# Mutational analysis of a minibinder against poly [ADP-ribose] polymerase

A phenylalanine on a strand of the target, poly [ADP-ribose] polymerase, lay where both the first strand and the first helix of an 89-residue minibinder met its surface. The binder's strand paired with the target's, while the helix crossed neighboring hydrophobic side chains and loops. All structures and binding effects were computed rather than measured.

Target sequence: MLLWHGSRLTNFVGILSQGLRIAPPEAPATGYMFGKGVYFADLVSKSAQYCYTDRKNPVGLMLLSEVALGDVYELRKAKYMDKPPEGKHSTKGLGKKIPQESEYVKWRDGIVVPCGKPVSSNVKASELMYNEYIVYNTAQVKMQFLLKVKFHHKR

Starting binder: ETLRIEIEVELLYLFDDDETAEDLDEIARAIIKQFANYIKELAEEEEEEEEEEEEDEEDGDETVNIRAELHRDKDGKKISFKIIYEKKK

This is the structural model for those sequences.
């Protein structure tokens, strides 16, 4: 799937020079709902939150990456882990809002691109507003596009 | 009074391979859809933050215009677009 990643501008120097990386073991676990991995979204709205732009600094960067998800471990609430269960290759936090799957397109040799209208999922008991996709091996990620985005902020 | 929201995007393909213009246009259209939906969400949030909660919203009062202006650079590796949302209040 082609998935979104947003981050602060200060982080992008490292991302562009060394690629997307997994936080080291000594880094705090706080803020990692599904453990230390690389996090992606299927709605740009979710990834835009991680750019932390404001009225004075409205420009952010985003990545659109090919992510090899393999067999997905699905969860409706936070669960910290260092790797997916045996036989799984990624974690998916099931969100309440998803891009409409009937509108997905294929790019090149069948890479799935989420681009549908945001609709309510039928997932009950989810603690997540948006889908979250986590991989624990950076070999599963191929950065494809860099986006420079000037976001809207109220005056 | 018009609600106007504008998002500008520059898209850069990160590989030096022989991508066709049609392949890049296809992905740009998918990306434009993502930002078109995002800008609608921003517009809804701004309307909910206004203190004019007493006004009834009427069917047929929606003159919403969303457009995208797409431009390629000379090398064809960079695509620029602007998403514009306009709604008359």

Each variant was compared with the baseline, the best design up to that point.

## I27A

Binding-wise, the I27A variant was predicted to be improved, and it became the baseline. In the binder's helix, I27 had packed against target L2, W107, V113 and F145, whereas alanine touched only W107 and F145. Farther along, binder N37 gained a hydrogen bond to the target's G116 backbone, while binder Q34 lost bonds to the backbone of target D42 and V44. The smaller side chain may have let the helix settle more comfortably.

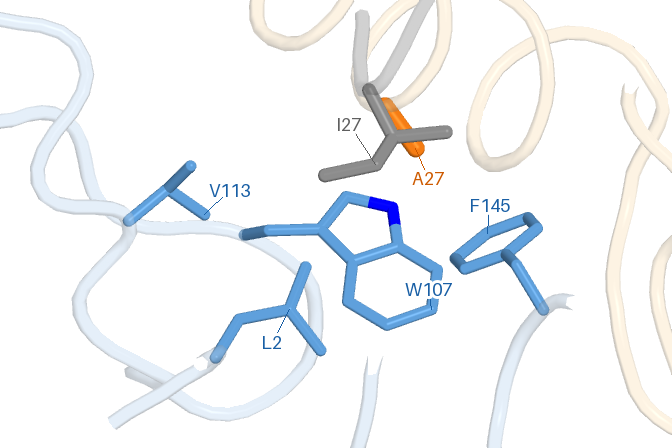
Binder mutation I27A, with the old side chain in gray, the new one in orange, and target L2, W107, V113 and F145 in blue. Each close-up shows one of several predicted models, with close polar atoms joined by dashes; the discussion ignores those that don't recur across predictions.

## N37H

Engineered into the baseline, the N37H mutation preserved predicted binding and was not retained. Histidine kept this helix position against target K117 and P118, and traded a hydrogen bond to the G116 backbone for bonds to the backbone of C115 and K117. The target loop apparently accepted either polar side chain.

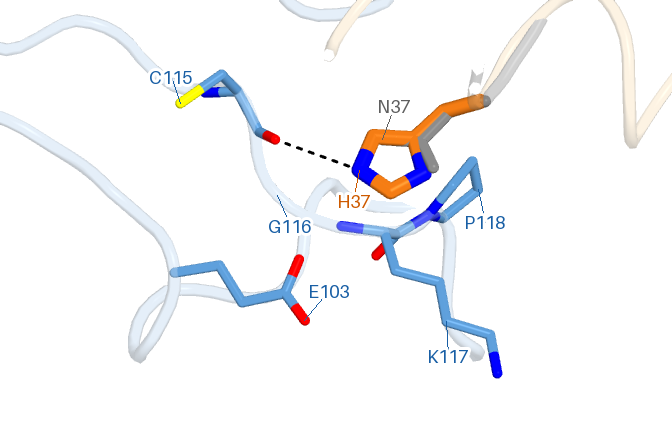
Binder N37H with target E103, C115, G116, K117 and P118.

## L12F

L12F left the design an equally good binder in the model, and the baseline stood. This strand position kept its backbone hydrogen bond to target L146, and the ring added packing against that residue, while binder Y13 lost its bond to target R108. Backbone pairing, available to either residue, probably mattered more than side-chain size.

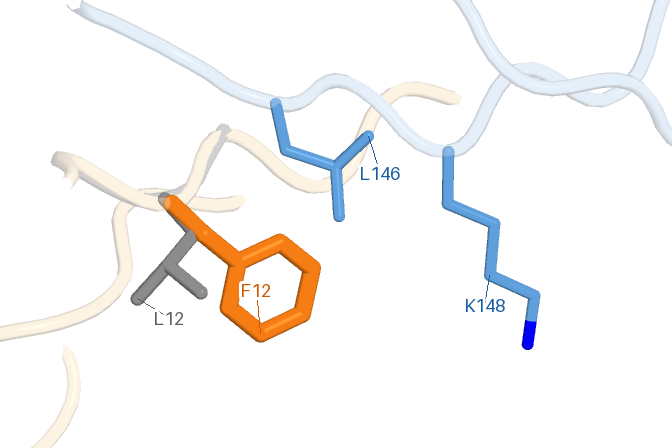
Binder L12F with target L146 and K148.

## E6Q, E10N and F35D

With E6Q, E10N and F35D applied, predicted binding was sharply reduced, and the variant was discarded. No reliable binding arrangement emerged, so its contacts could not be assessed. In the baseline's strand, E6 had only grazed the target and E10 had paired with target K148. Binder F35, in the helix, had rested against target W4, V44, L147 and V149. Burying a carboxylate in that hydrophobic patch was the likeliest cause, although it was not tested alone.

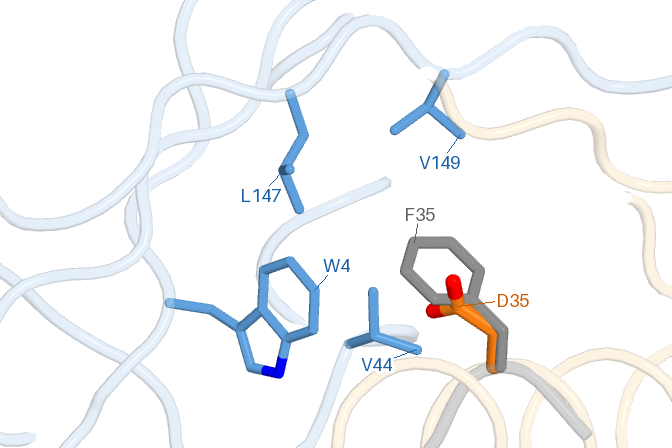
The site of binder F35D with target W4, V44, L147 and V149.

## Y38E

In modelled binding, the Y38E variant was impaired, and tyrosine was kept. Its ring had packed from the helix against target V44, S45, A48 and F151. Glutamate formed hydrogen bonds to the S45 side chain and the V44 and S45 backbone, but no longer reached A48 or F151. Binder N37 also lost its bond to target G116. The new polar contacts seemingly could not replace the aromatic packing.

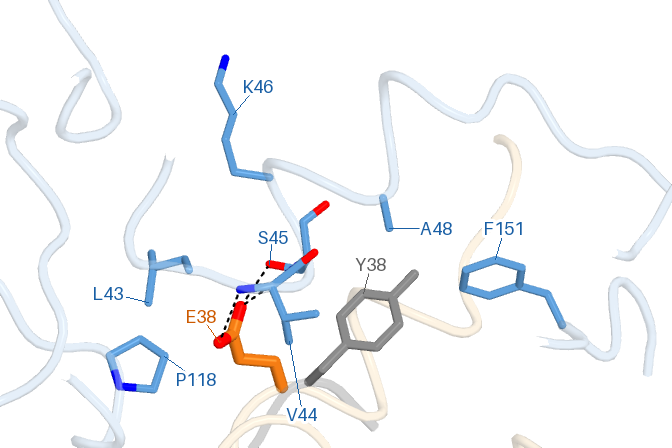
Binder Y38E with target L43, V44, S45, K46, A48, P118 and F151.

## E19Q

Introduced into the baseline, E19Q was predicted to preserve binding and was not adopted. In the binder loop between strand and helix, E19 had formed a salt bridge with target R108. Glutamine instead packed against target W107, R108 and F145 and hydrogen-bonded to Q144. The salt bridge therefore appeared replaceable.

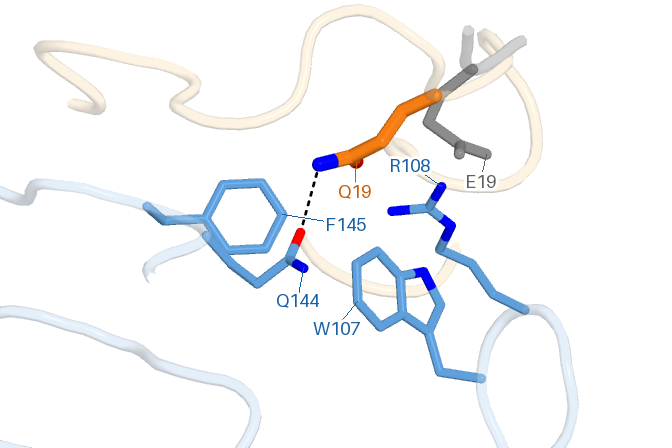
Binder E19Q with target W107, R108, Q144 and F145.

## I7D, E10K and L14W

I7D, E10K and L14W together left a weaker predicted binder, which was set aside. All three lay in the binder's strand. D7 gained a hydrogen bond to the target's H152 backbone, and K10 kept its backbone pairing with target K148 but stopped packing against it. Leucine at position 14 had contacted target M143 through L146, with a backbone bond to Q144, whereas tryptophan touched only F145. Its bulk, or repulsion between the lysines, may have been costly, but the effects were not separated.

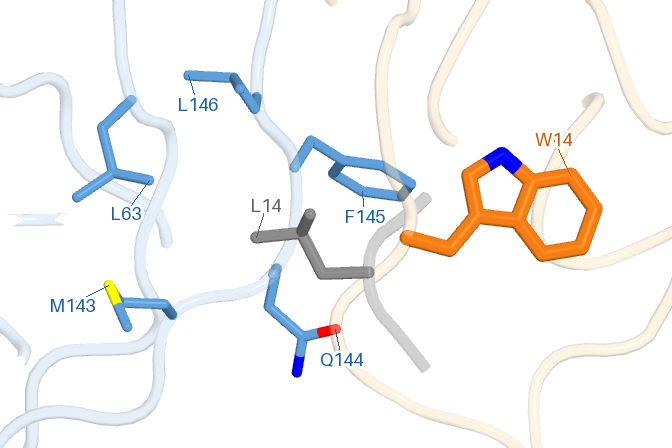
Binder L14W with target L63, M143, Q144, F145 and L146.

## E8Y, I31F and E46M

With E8Y, I31F and E46M applied, binding was presumably maintained, the prediction giving no reason to change the baseline. Binder Y8 preserved the backbone bond to target K150. In the helix, F31 stayed against target L64 but exchanged W4 for L2 and F145, while M46 gave up glutamate's hydrogen bond to target H152. Either each mutation was tolerated or their effects offset one another.

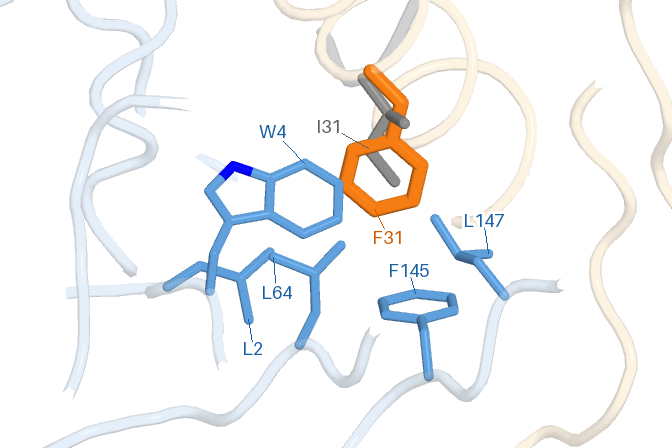
Binder I31F with target L2, W4, L64, F145 and L147.

## E49T

Predicted binding of the E49T variant was unchanged, and glutamate stayed. Threonine removed a salt bridge between the binder's helix and target K154, which it scarcely reached. This peripheral charge pair probably contributed little, as is common for pairs exposed to water.

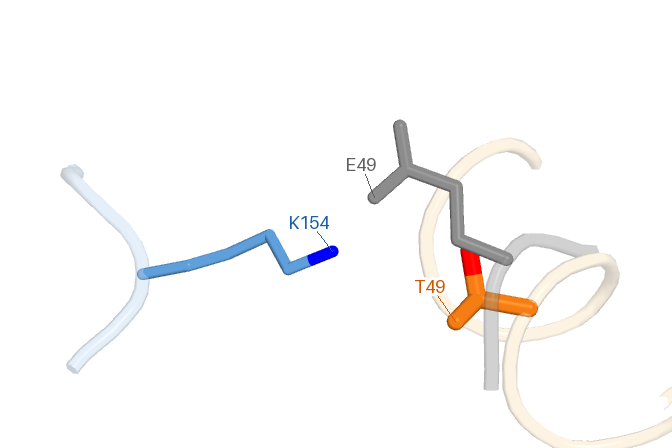
Binder E49T with target K154.

## L14F, Q34M and E50Y

Built into the baseline, L14F, Q34M and E50Y preserved computed binding and were not carried forward. In the strand, F14 contacted only target F145, as tryptophan had, so that narrowing of contacts was unlikely by itself to explain the earlier decline. In the helix, M34 lost glutamine's hydrogen bond to target W4 but kept packing against W4 and C115 and added V113. Binder position 50 made no lasting contact with either side chain.

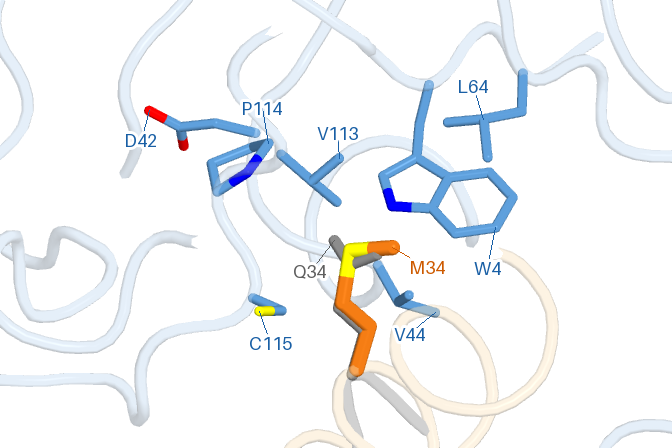
Binder Q34M with target W4, D42, V44, L64, V113, P114 and C115.

## D23K

D23K left the design an equally good binder by prediction, so the baseline remained. Aspartate and lysine at this helix position both made a backbone hydrogen bond to target W107, which may explain why reversing the charge mattered so little.

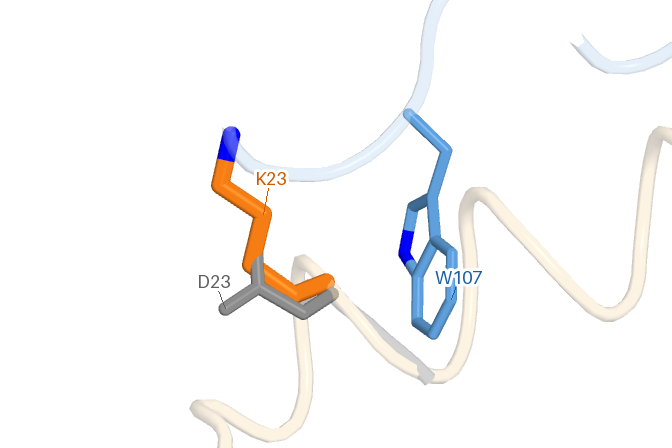
Binder D23K with target W107.

## Y13N, L14A and Q34M

With Y13N, L14A and Q34M applied, binding was expected to be maintained, and none was kept. Binder position 13 exchanged its contacts with target R108 and F145 for a backbone bond to L146. A14 touched only target F145, and M34 again packed against target W4, V113 and C115. The end of the binder's strand seemed able to rearrange around smaller side chains.

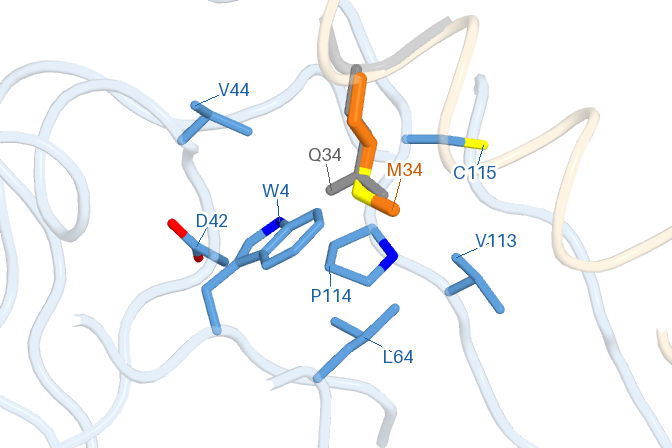
Binder Q34M with target W4, D42, V44, L64, V113, P114 and C115.

## I5L, E19L and K33P

The variant combining I5L, E19L and K33P was improved in predicted binding and became the new baseline, with I27A retained. Binder L5 packed against target H152 as isoleucine had. L19 replaced the salt bridge to target R108 with packing against W107, R108 and F145, a largely aromatic surface suited to leucine. P33 lost lysine's salt bridge to target E103 and hardly touched C115; proline can also bend a helix. No single mutation could be credited, particularly as glutamine at position 19 had reached the same residues without a gain.

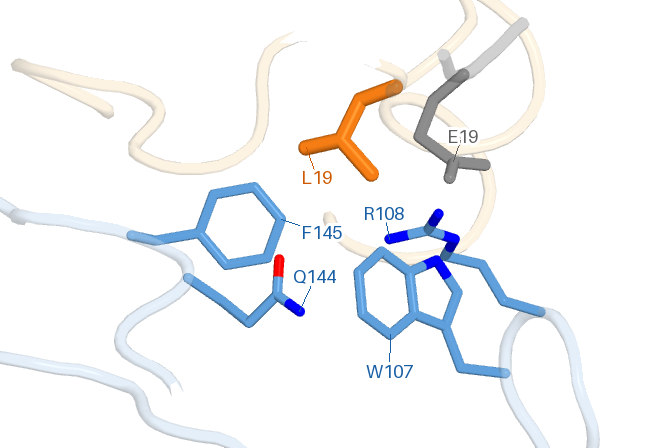
Binder E19L with target W107, R108, Q144 and F145.

## Q34L

Engineered into the new baseline, Q34L loosened predicted binding and was rejected. Leucine still packed against target W4 and C115 but could not hydrogen-bond to W4, and binder I31 also lost contact with that tryptophan. Methionine had lacked the bond too, yet was tolerated in combinations on the earlier baseline. Branched leucine may therefore have fitted less well than flexible methionine, which also reached target V113.

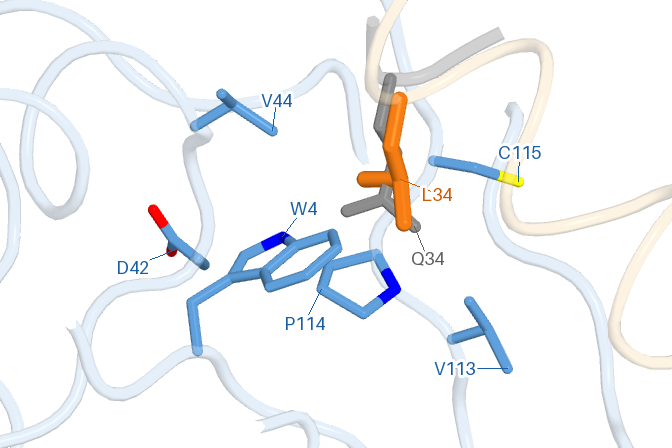
Binder Q34L with target W4, D42, V44, V113, P114 and C115.

## Y13N, D16E and N37H

Y13N, D16E and N37H left the design a weaker binder in the model, and the baseline was kept. Binder N13 exchanged backbone pairing with target L146 for a hydrogen bond to Q144 and packing against F145. In the following loop, D16 had formed salt bridges with target R108 and K142, but the longer glutamate held no stable contact. H37 lacked asparagine's bond to target G116. Because Y13N and N37H had been tolerated before, D16E was the leading suspect, although the baseline had since changed.

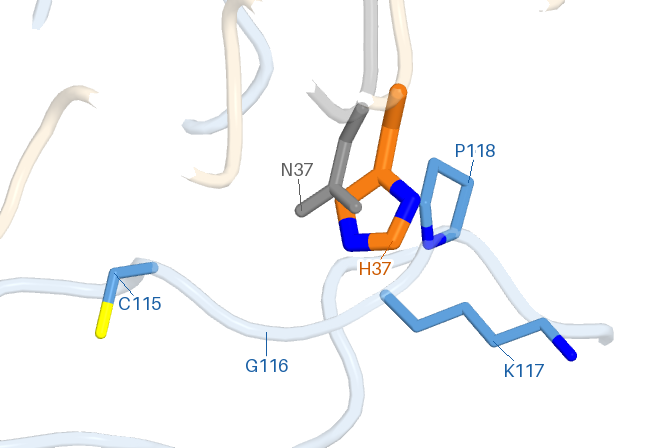
Binder N37H with target C115, G116, K117 and P118.

## E8D, A30F and K88R

With E8D, A30F and K88R applied, modelled binding was maintained, and the variant was not adopted. Binder D8 kept the backbone bond to target K150, and position 88 remained without steady target contact. In the helix, A30 had touched only target V113, whereas phenylalanine also reached L2, V105, W107 and C115. Why this broader hydrophobic packing brought no net gain was not evident from the contacts.

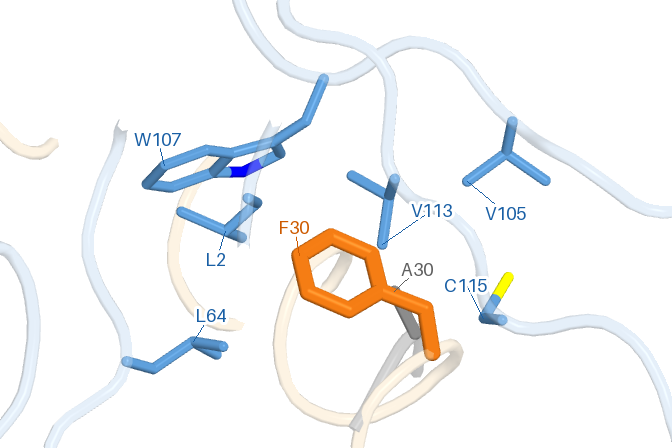
Binder A30F with target L2, L64, V105, W107, V113 and C115.

## P33R

Binding-wise, the P33R variant was predicted to be unchanged, and proline stayed. Arginine packed against target C115, which proline had only brushed, but did not restore the original lysine's salt bridge to target E103. Proline was thus probably not essential to the earlier gain.

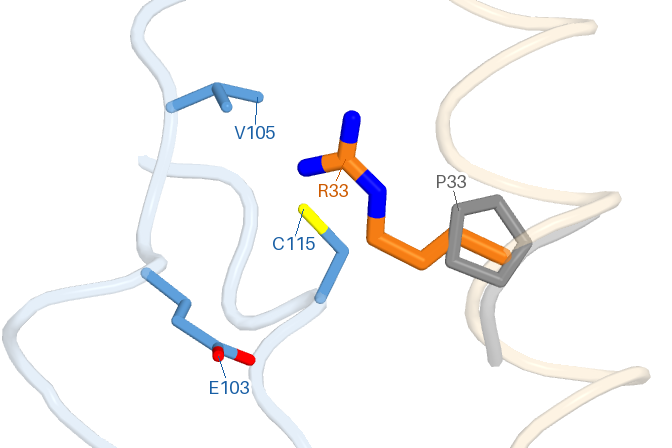
Binder P33R with target E103, V105 and C115.

## Final design and target preferences

The best design carried I5L, E19L, I27A and K33P. It was predicted to bind better than the starting design, with a confidently modelled interface.

Final binder: ETLRLEIEVELLYLFDDDLTAEDLDEAARAIIPQFANYIKELAEEEEEEEEEEEEDEEDGDETVNIRAELHRDKDGKKISFKIIYEKKK

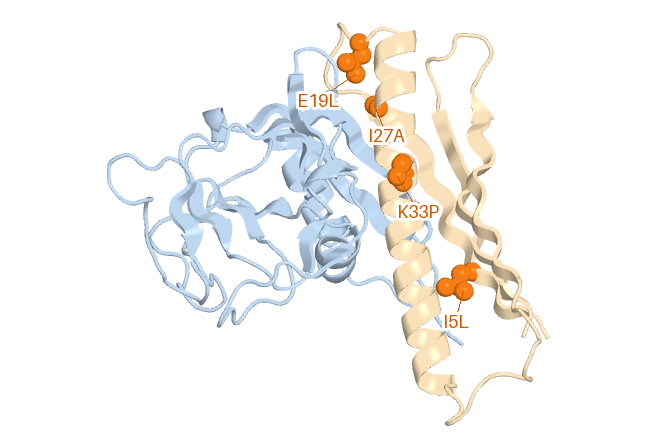
The final complex, with the target in pale blue, the binder in pale orange and the side chains that differ from the start as orange spheres.

The predictions favored a binder strand paired through its backbone with target Q144, L146, K148 and K150, with latitude in the side chains at binder positions 8 and 12. Around target F145 and W107, they favored hydrophobic contacts from binder L11, L14, F15, L19, L24 and A27, although position 14 also accepted alanine or phenylalanine. The clearest single preference was for alanine over isoleucine at position 27.

Along the helix, the favored designs had hydrophobic I31 and F35 against target W4 and its neighbors, aromatic Y38 against target V44, A48 and F151, and glutamine at position 34, with methionine tolerated in combination. Aspartate at binder position 16, between target R108 and K142, appeared worth keeping, whereas the salt bridges from positions 19, 33 and 49 seemed dispensable. The predictions argued against glutamate at position 38 and leucine at 34 and, on evidence from combined mutations only, against aspartate at 35, glutamate at 16 and the set of I7D, E10K and L14W.